The target is a type II toxin-antitoxin system HicB family antitoxin from Rhodospirillales.

Target sequence: MMEYKGYKAQIDFDNDAGVFVGEVINTHDGITFTGRSVDELRESFRRAVDDYLDLSCDMGGDGEQPFSGRLSIRINPILHRAIADCAAREGKSLSAWIADCLGRAAGVAKVKAS

Starting nanobody sequence: QVQLQESGGGLVQPGGSLRLSCAASGFGDDDEYSSWVRQAPGEGREWVSFISKDTGAKYYADSVKGRFTIARDNVKNTLYLLMDSLKSDDTAVYYCAKIYIKREGPGEVYWGQGTQVTVSS

All structures here are computer predictions, and every outcome comes from scoring the modelled interface, not from measurement.

Q: The binder's Lys58 makes a backbone-to-backbone hydrogen bond with target Thr32. What happens with methionine in its place?

A: The mutant scores below the starting design, which remains the template, the best design so far and the base for each new mutant. No reliable pose emerges. A backbone bond needs no particular side chain, so that contact does not explain the drop.

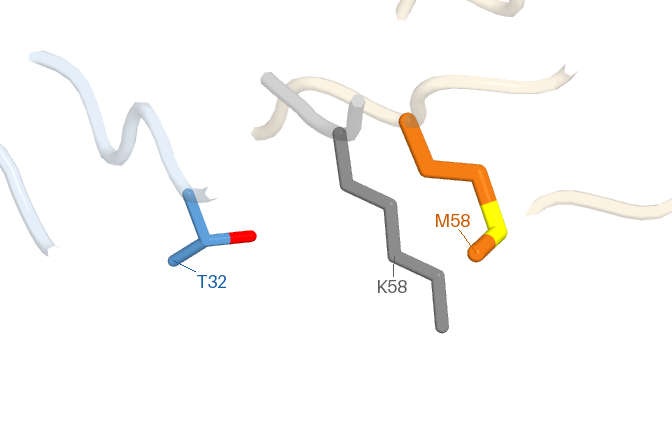
Methionine in place of Lys58 near target Thr32, with the old side chain gray, the new one orange and target residues blue. Throughout, dashed lines are the polar contacts of just the one model drawn; the description keeps to bonds found in a majority of the models.

Q: The binder's Tyr59 rests against target Ile31, Ala48 and Tyr52 and hydrogen-bonds to the Ala48 backbone. How does valine fare there?

A: It scores far below the template, and its placement is uncertain. Valine is probably too short to span this patch between the target's strand and helix.

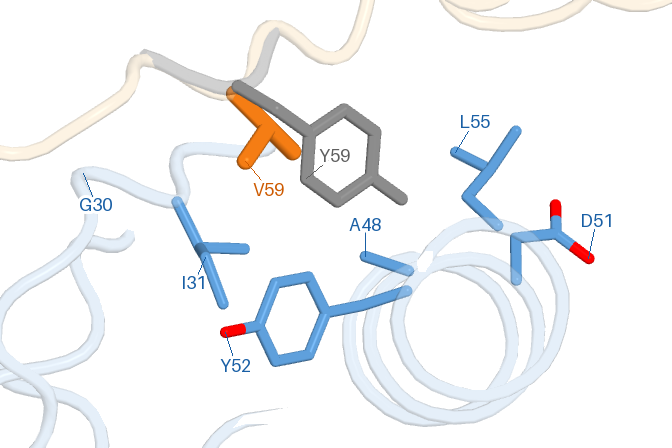
Valine in place of Tyr59, overlaid on the earlier pose near target Ile31, Ala48 and Tyr52.

Q: What about glycine in place of the binder's Tyr33, which hydrogen-bonds to target Asp51 and lies against both it and Leu55?

A: Predicted binding is much weaker, with no dependable pose. Glycine leaves no side chain to cover target Leu55 and may also loosen the CDR1 loop.

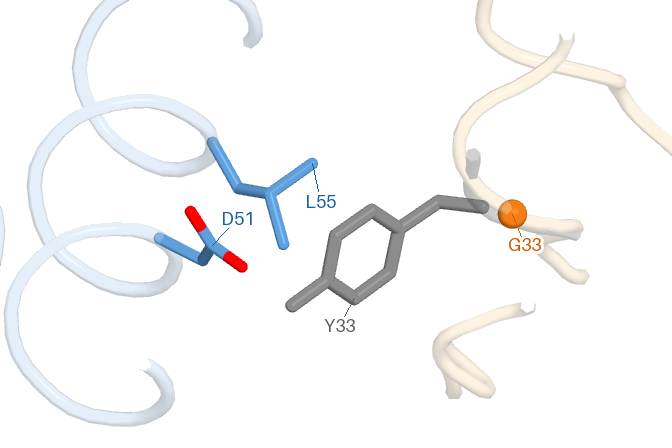
Glycine in place of Tyr33, overlaid on the earlier pose near target Asp51 and Leu55.

Q: The binder's Phe50 sits against target Leu55 and Met59. What does leucine do in its place?

A: The mutant falls far below the template and cannot be placed reliably. Leucine is hydrophobic too, which suggests that the ring's flat shape matters.

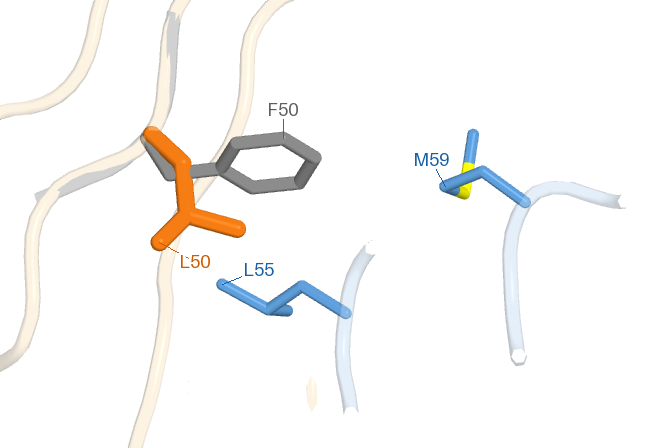
Leucine in place of Phe50, overlaid on the earlier pose near target Leu55 and Met59.

Q: And valine in place of Tyr33, the binder's partner for target Asp51 and Leu55?

A: It scores about level with the template and is not kept. Valine loses the Asp51 contacts but still meets Leu55, while binder Glu32 gains a salt bridge to target Arg47. The retained packing, perhaps helped by that bridge, seems to suffice.

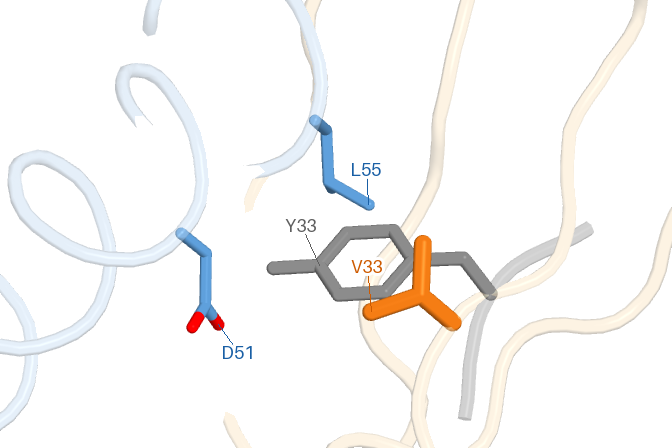
Valine in place of Tyr33, beside target Asp51 and Leu55.

Q: The binder's Gly28 has no steady contact, and its Ile99 touches target Leu55. What if both become threonine?

A: The pair is predicted to bind more weakly, and the pose is unsettled. A smaller, more polar residue may suit Leu55 poorly, but either mutation could be responsible.

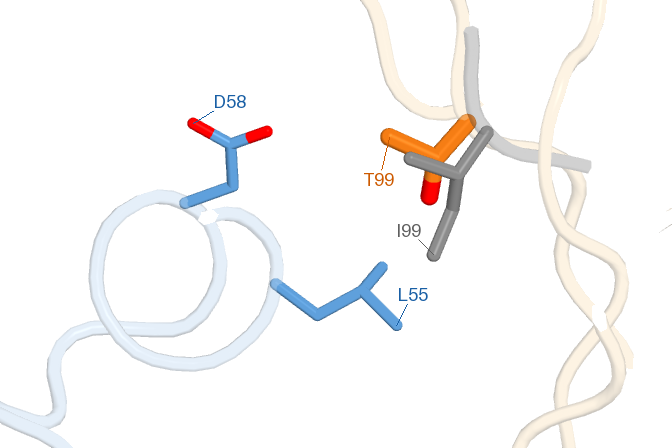
Threonine in place of Ile99, near target Leu55 and Asp58.

Q: How does glutamate fare in place of the binder's Tyr59, against target Ile31, Ala48 and Tyr52?

A: It scores far below the template and yields no trustworthy pose. Trading a ring for a negative charge is probably costly on such a nonpolar patch.

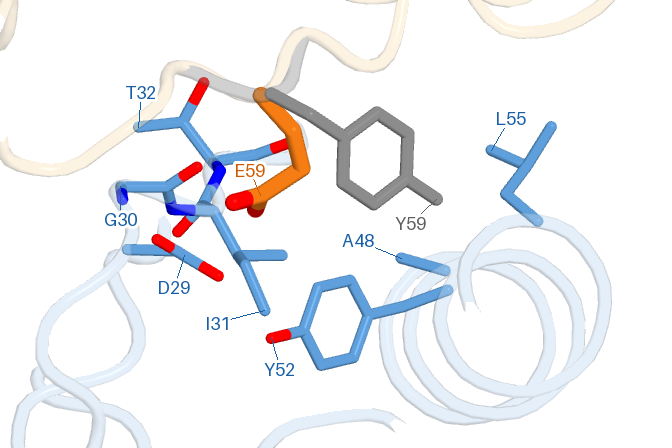
Glutamate in place of Tyr59, overlaid on the earlier pose near target Ile31, Ala48 and Tyr52.

Q: Suppose the binder has isoleucine in place of Lys58, backbone-bonded to target Thr32, and leucine in place of Lys102, which has no lasting contact. What follows?

A: Much weaker binding is predicted, without a clear pose. Both mutations remove a positive charge near an acidic target, but their effects cannot be separated.

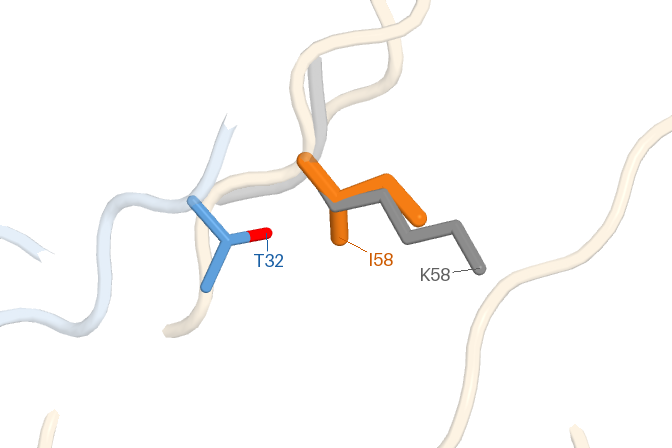
Isoleucine in place of Lys58, overlaid on the earlier pose near target Thr32.

Q: The binder's Gly56, in CDR2, makes no steady contact with the target. What does threonine do in its place?

A: This mutant scores far above the template and replaces it. Thr56 forms a backbone-to-backbone hydrogen bond with target Thr34, extending the pairing of binder Lys58 and Tyr60 with target Thr32 and Gly30. Threonine favors an extended backbone, so it likely steadies a stretch that glycine leaves flexible.

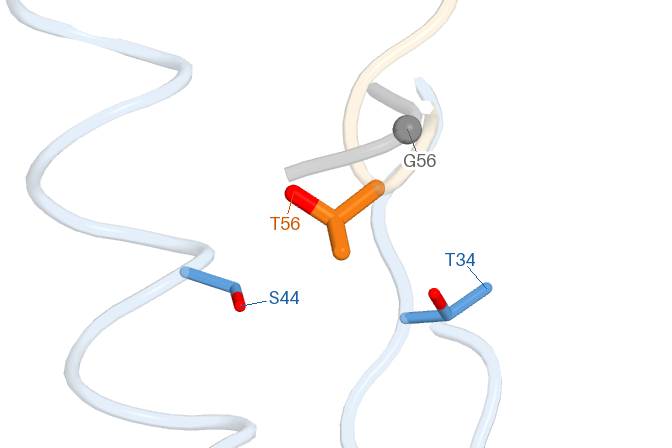
Threonine in place of Gly56, beside target Thr34 and Ser44.

Q: The binder's Lys58 bonds through its backbone to target Thr32, and its Pro106 grazes target Asp58. What about isoleucine and glutamate in their respective places?

A: Together they score far below the template, leaving the pose unresolved. Glutamate may be repelled by Asp58, or losing proline may loosen CDR3, though isoleucine could also contribute.

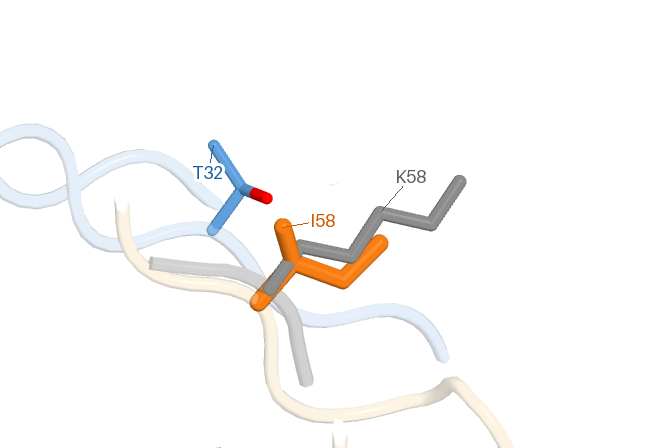
Isoleucine in place of Lys58, overlaid on the earlier pose beside target Thr32.

Q: What comes of histidine in place of the binder's Gly107, whose backbone hydrogen-bonds to target Asp58?

A: Predicted binding hardly moves, so the template stands. Histidine hydrogen-bonds to Asp58 and leans on it, but binder Ile101 loses contact with target Asp54. The gain and loss may cancel.

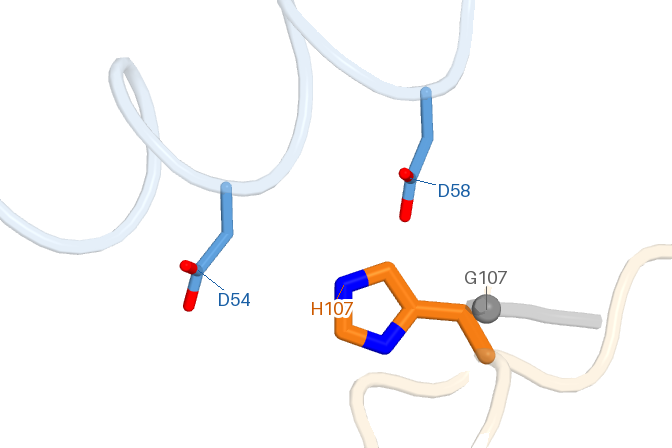
Histidine in place of Gly107, near target Asp54 and Asp58.

Q: And histidine in place of the binder's Phe50, next to target Leu55 and Met59?

A: The mutant is predicted to bind more tightly and becomes the template. Histidine meets the same two residues. Given the leucine result, a flat ring seems to suit this spot, although the contacts do not explain histidine's edge over phenylalanine.

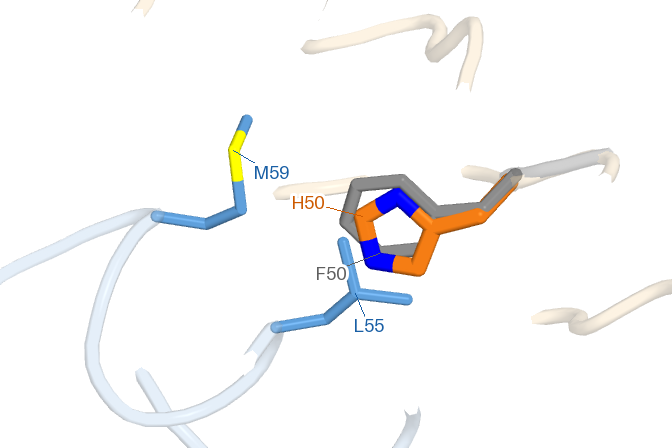
Histidine in place of Phe50, beside target Leu55 and Met59.

Q: The binder's Tyr59 now touches target Leu55 as well as Ile31, Ala48 and Tyr52, while its Arg103 has no regular partner. What happens with asparagine in place of Tyr59 and methionine in place of Arg103?

A: The mutant lands far below the template, with no reliable pose. Loss of the ring would fit the earlier results at position 59, but the second mutation cannot be ruled out.

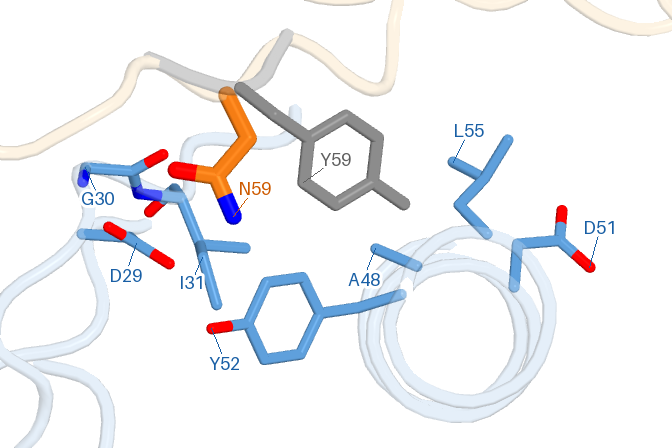
Asparagine in place of Tyr59, overlaid on the earlier pose near target Ile31, Ala48, Tyr52 and Leu55.

Q: What if the binder has isoleucine in place of Lys58, paired with target Thr32, and phenylalanine in place of Tyr59, which covers that same patch and hydrogen-bonds to target Ala48?

A: The pair scores above the template, and both mutations are carried forward. Ile58 keeps the backbone pairing. Phe59 gives up the hydrogen bond but nestles against target Ile31, Ala48, Asp51, Tyr52 and Leu55, and binder Trp47 gains contact with Tyr52. The ring appears to matter more than the hydroxyl, though neither mutation can be credited alone.

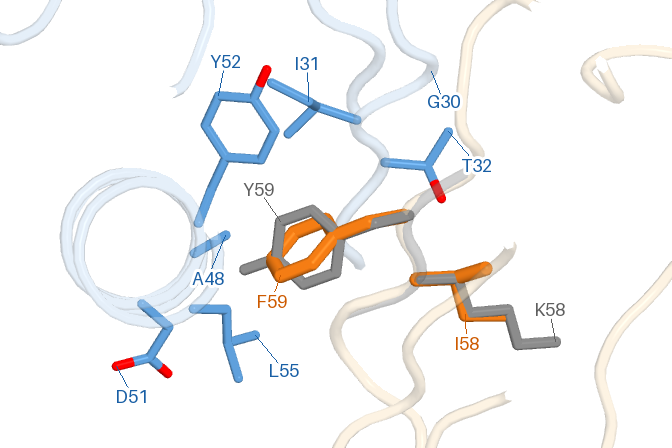
Isoleucine in place of Lys58 and phenylalanine in place of Tyr59, near target Ile31, Thr32, Ala48 and Tyr52.

Q: The binder's Thr55 only brushes target Thr34. How does leucine fare in its place?

A: It scores about the same, and the template is unchanged. Leucine's contact with Thr34 is just as faint, suggesting that this side chain contributes little.

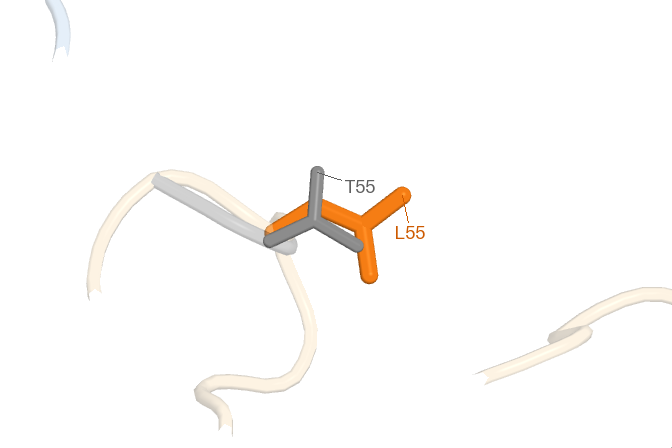
Leucine in place of Thr55, with no target residue close enough to draw.

Q: What about leucine in place of the binder's Tyr33, which bonds to target Asp51 and covers target Leu55?

A: Binding is predicted to be much weaker. Leucine merely skims Asp51 and loses Leu55, and a salt bridge gained between binder Asp54 and target Arg47 does not compensate. Tyrosine and valine both meet Leu55, so that contact may be what counts.

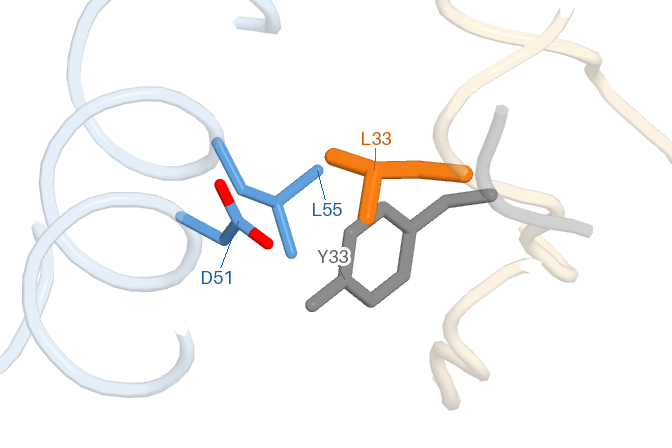
Leucine in place of Tyr33, near target Asp51 and Leu55.

Q: The binder's Asp31 forms a salt bridge with target Arg47, and its Pro106 lightly touches target Asp58. What do asparagine and leucine do in their respective places?

A: They score roughly even with the template and are not adopted. Asn31 loses the bridge, while Leu106 settles against target Asp54, Asp58 and Met59. The new packing may offset the lost charge pair.

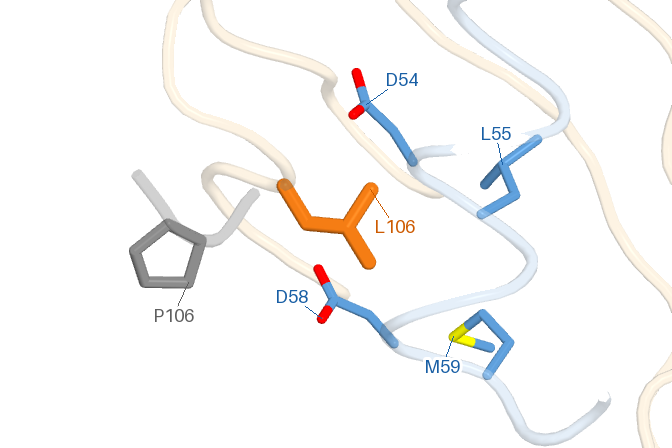
Leucine in place of Pro106 near target Asp54, Asp58 and Met59, with the old binder overlaid on the new pose.

Q: The binder's Phe59 contacts target Ile31, Ala48, Asp51, Tyr52 and Leu55. What is the effect of serine there?

A: The mutant scores far below the template, and its position on the target is uncertain. Small, polar serine presumably leaves the patch uncovered, in keeping with every other mutant lacking a ring here.

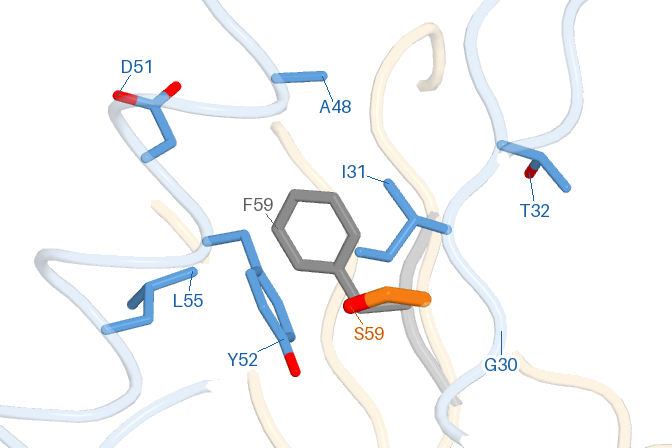
Serine in place of Phe59, overlaid on the earlier pose near target Ile31, Ala48, Tyr52 and Leu55.

Q: How does arginine fare in place of the binder's Thr56, whose backbone pairs with target Thr34?

A: Predicted binding is essentially unchanged, and Thr56 stays. Arginine keeps the backbone bond and adds packing and a salt bridge with target Glu40, for no net gain. The pairing, which both residues make and glycine does not, probably matters more than the particular side chain.

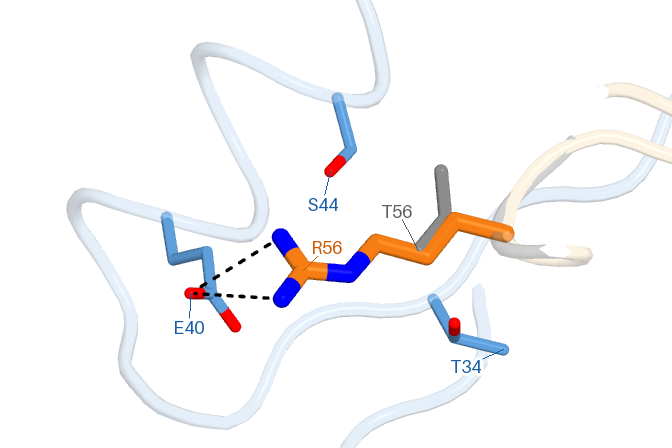
Arginine in place of Thr56, near target Thr34, Glu40 and Ser44.

Q: Which design is best overall?

A: It carries His50, Thr56, Ile58 and Phe59, scores far above the starting design and has a confidently predicted interface.

Final sequence: QVQLQESGGGLVQPGGSLRLSCAASGFGDDDEYSSWVRQAPGEGREWVSHISKDTTAIFYADSVKGRFTIARDNVKNTLYLLMDSLKSDDTAVYYCAKIYIKREGPGEVYWGQGTQVTVSS

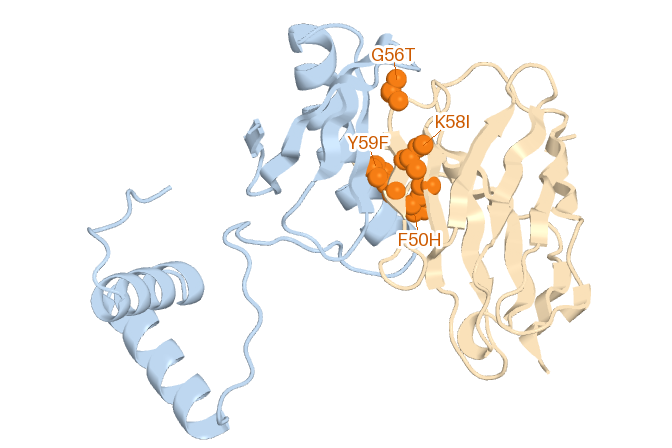
The final complex, with the target pale blue, the binder pale orange and side chains that differ from the start as orange spheres.

Q: What does this target want from a binder?

A: The predictions favor backbone pairing of binder positions 56, 58 and 60 with target Thr34, Thr32 and Gly30, with threonine or arginine at 56 rather than glycine. Position 58 is less clear: methionine scores below lysine, and isoleucine appears in an improved design only alongside Phe59.

They also favor covering the target's nonpolar surface. That means an aromatic ring at binder position 59 against target Ile31, Ala48 and Tyr52, a flat ring at 50, preferably histidine, and a side chain at 33 that meets target Leu55, as tyrosine and valine do. Binder Val37, Ile99, Ile101 and Trp111 complete the packing around target Leu55 and Met59. Salt bridges join binder Asp31 to target Arg47 and binder Arg103 to target Asp51 and Asp54.

The models disfavor ringless residues at binder position 59, leucine at 50, and glycine or leucine at 33. Mutants that add side-chain contacts at 56, 106 or 107 bring no net gain in predicted binding.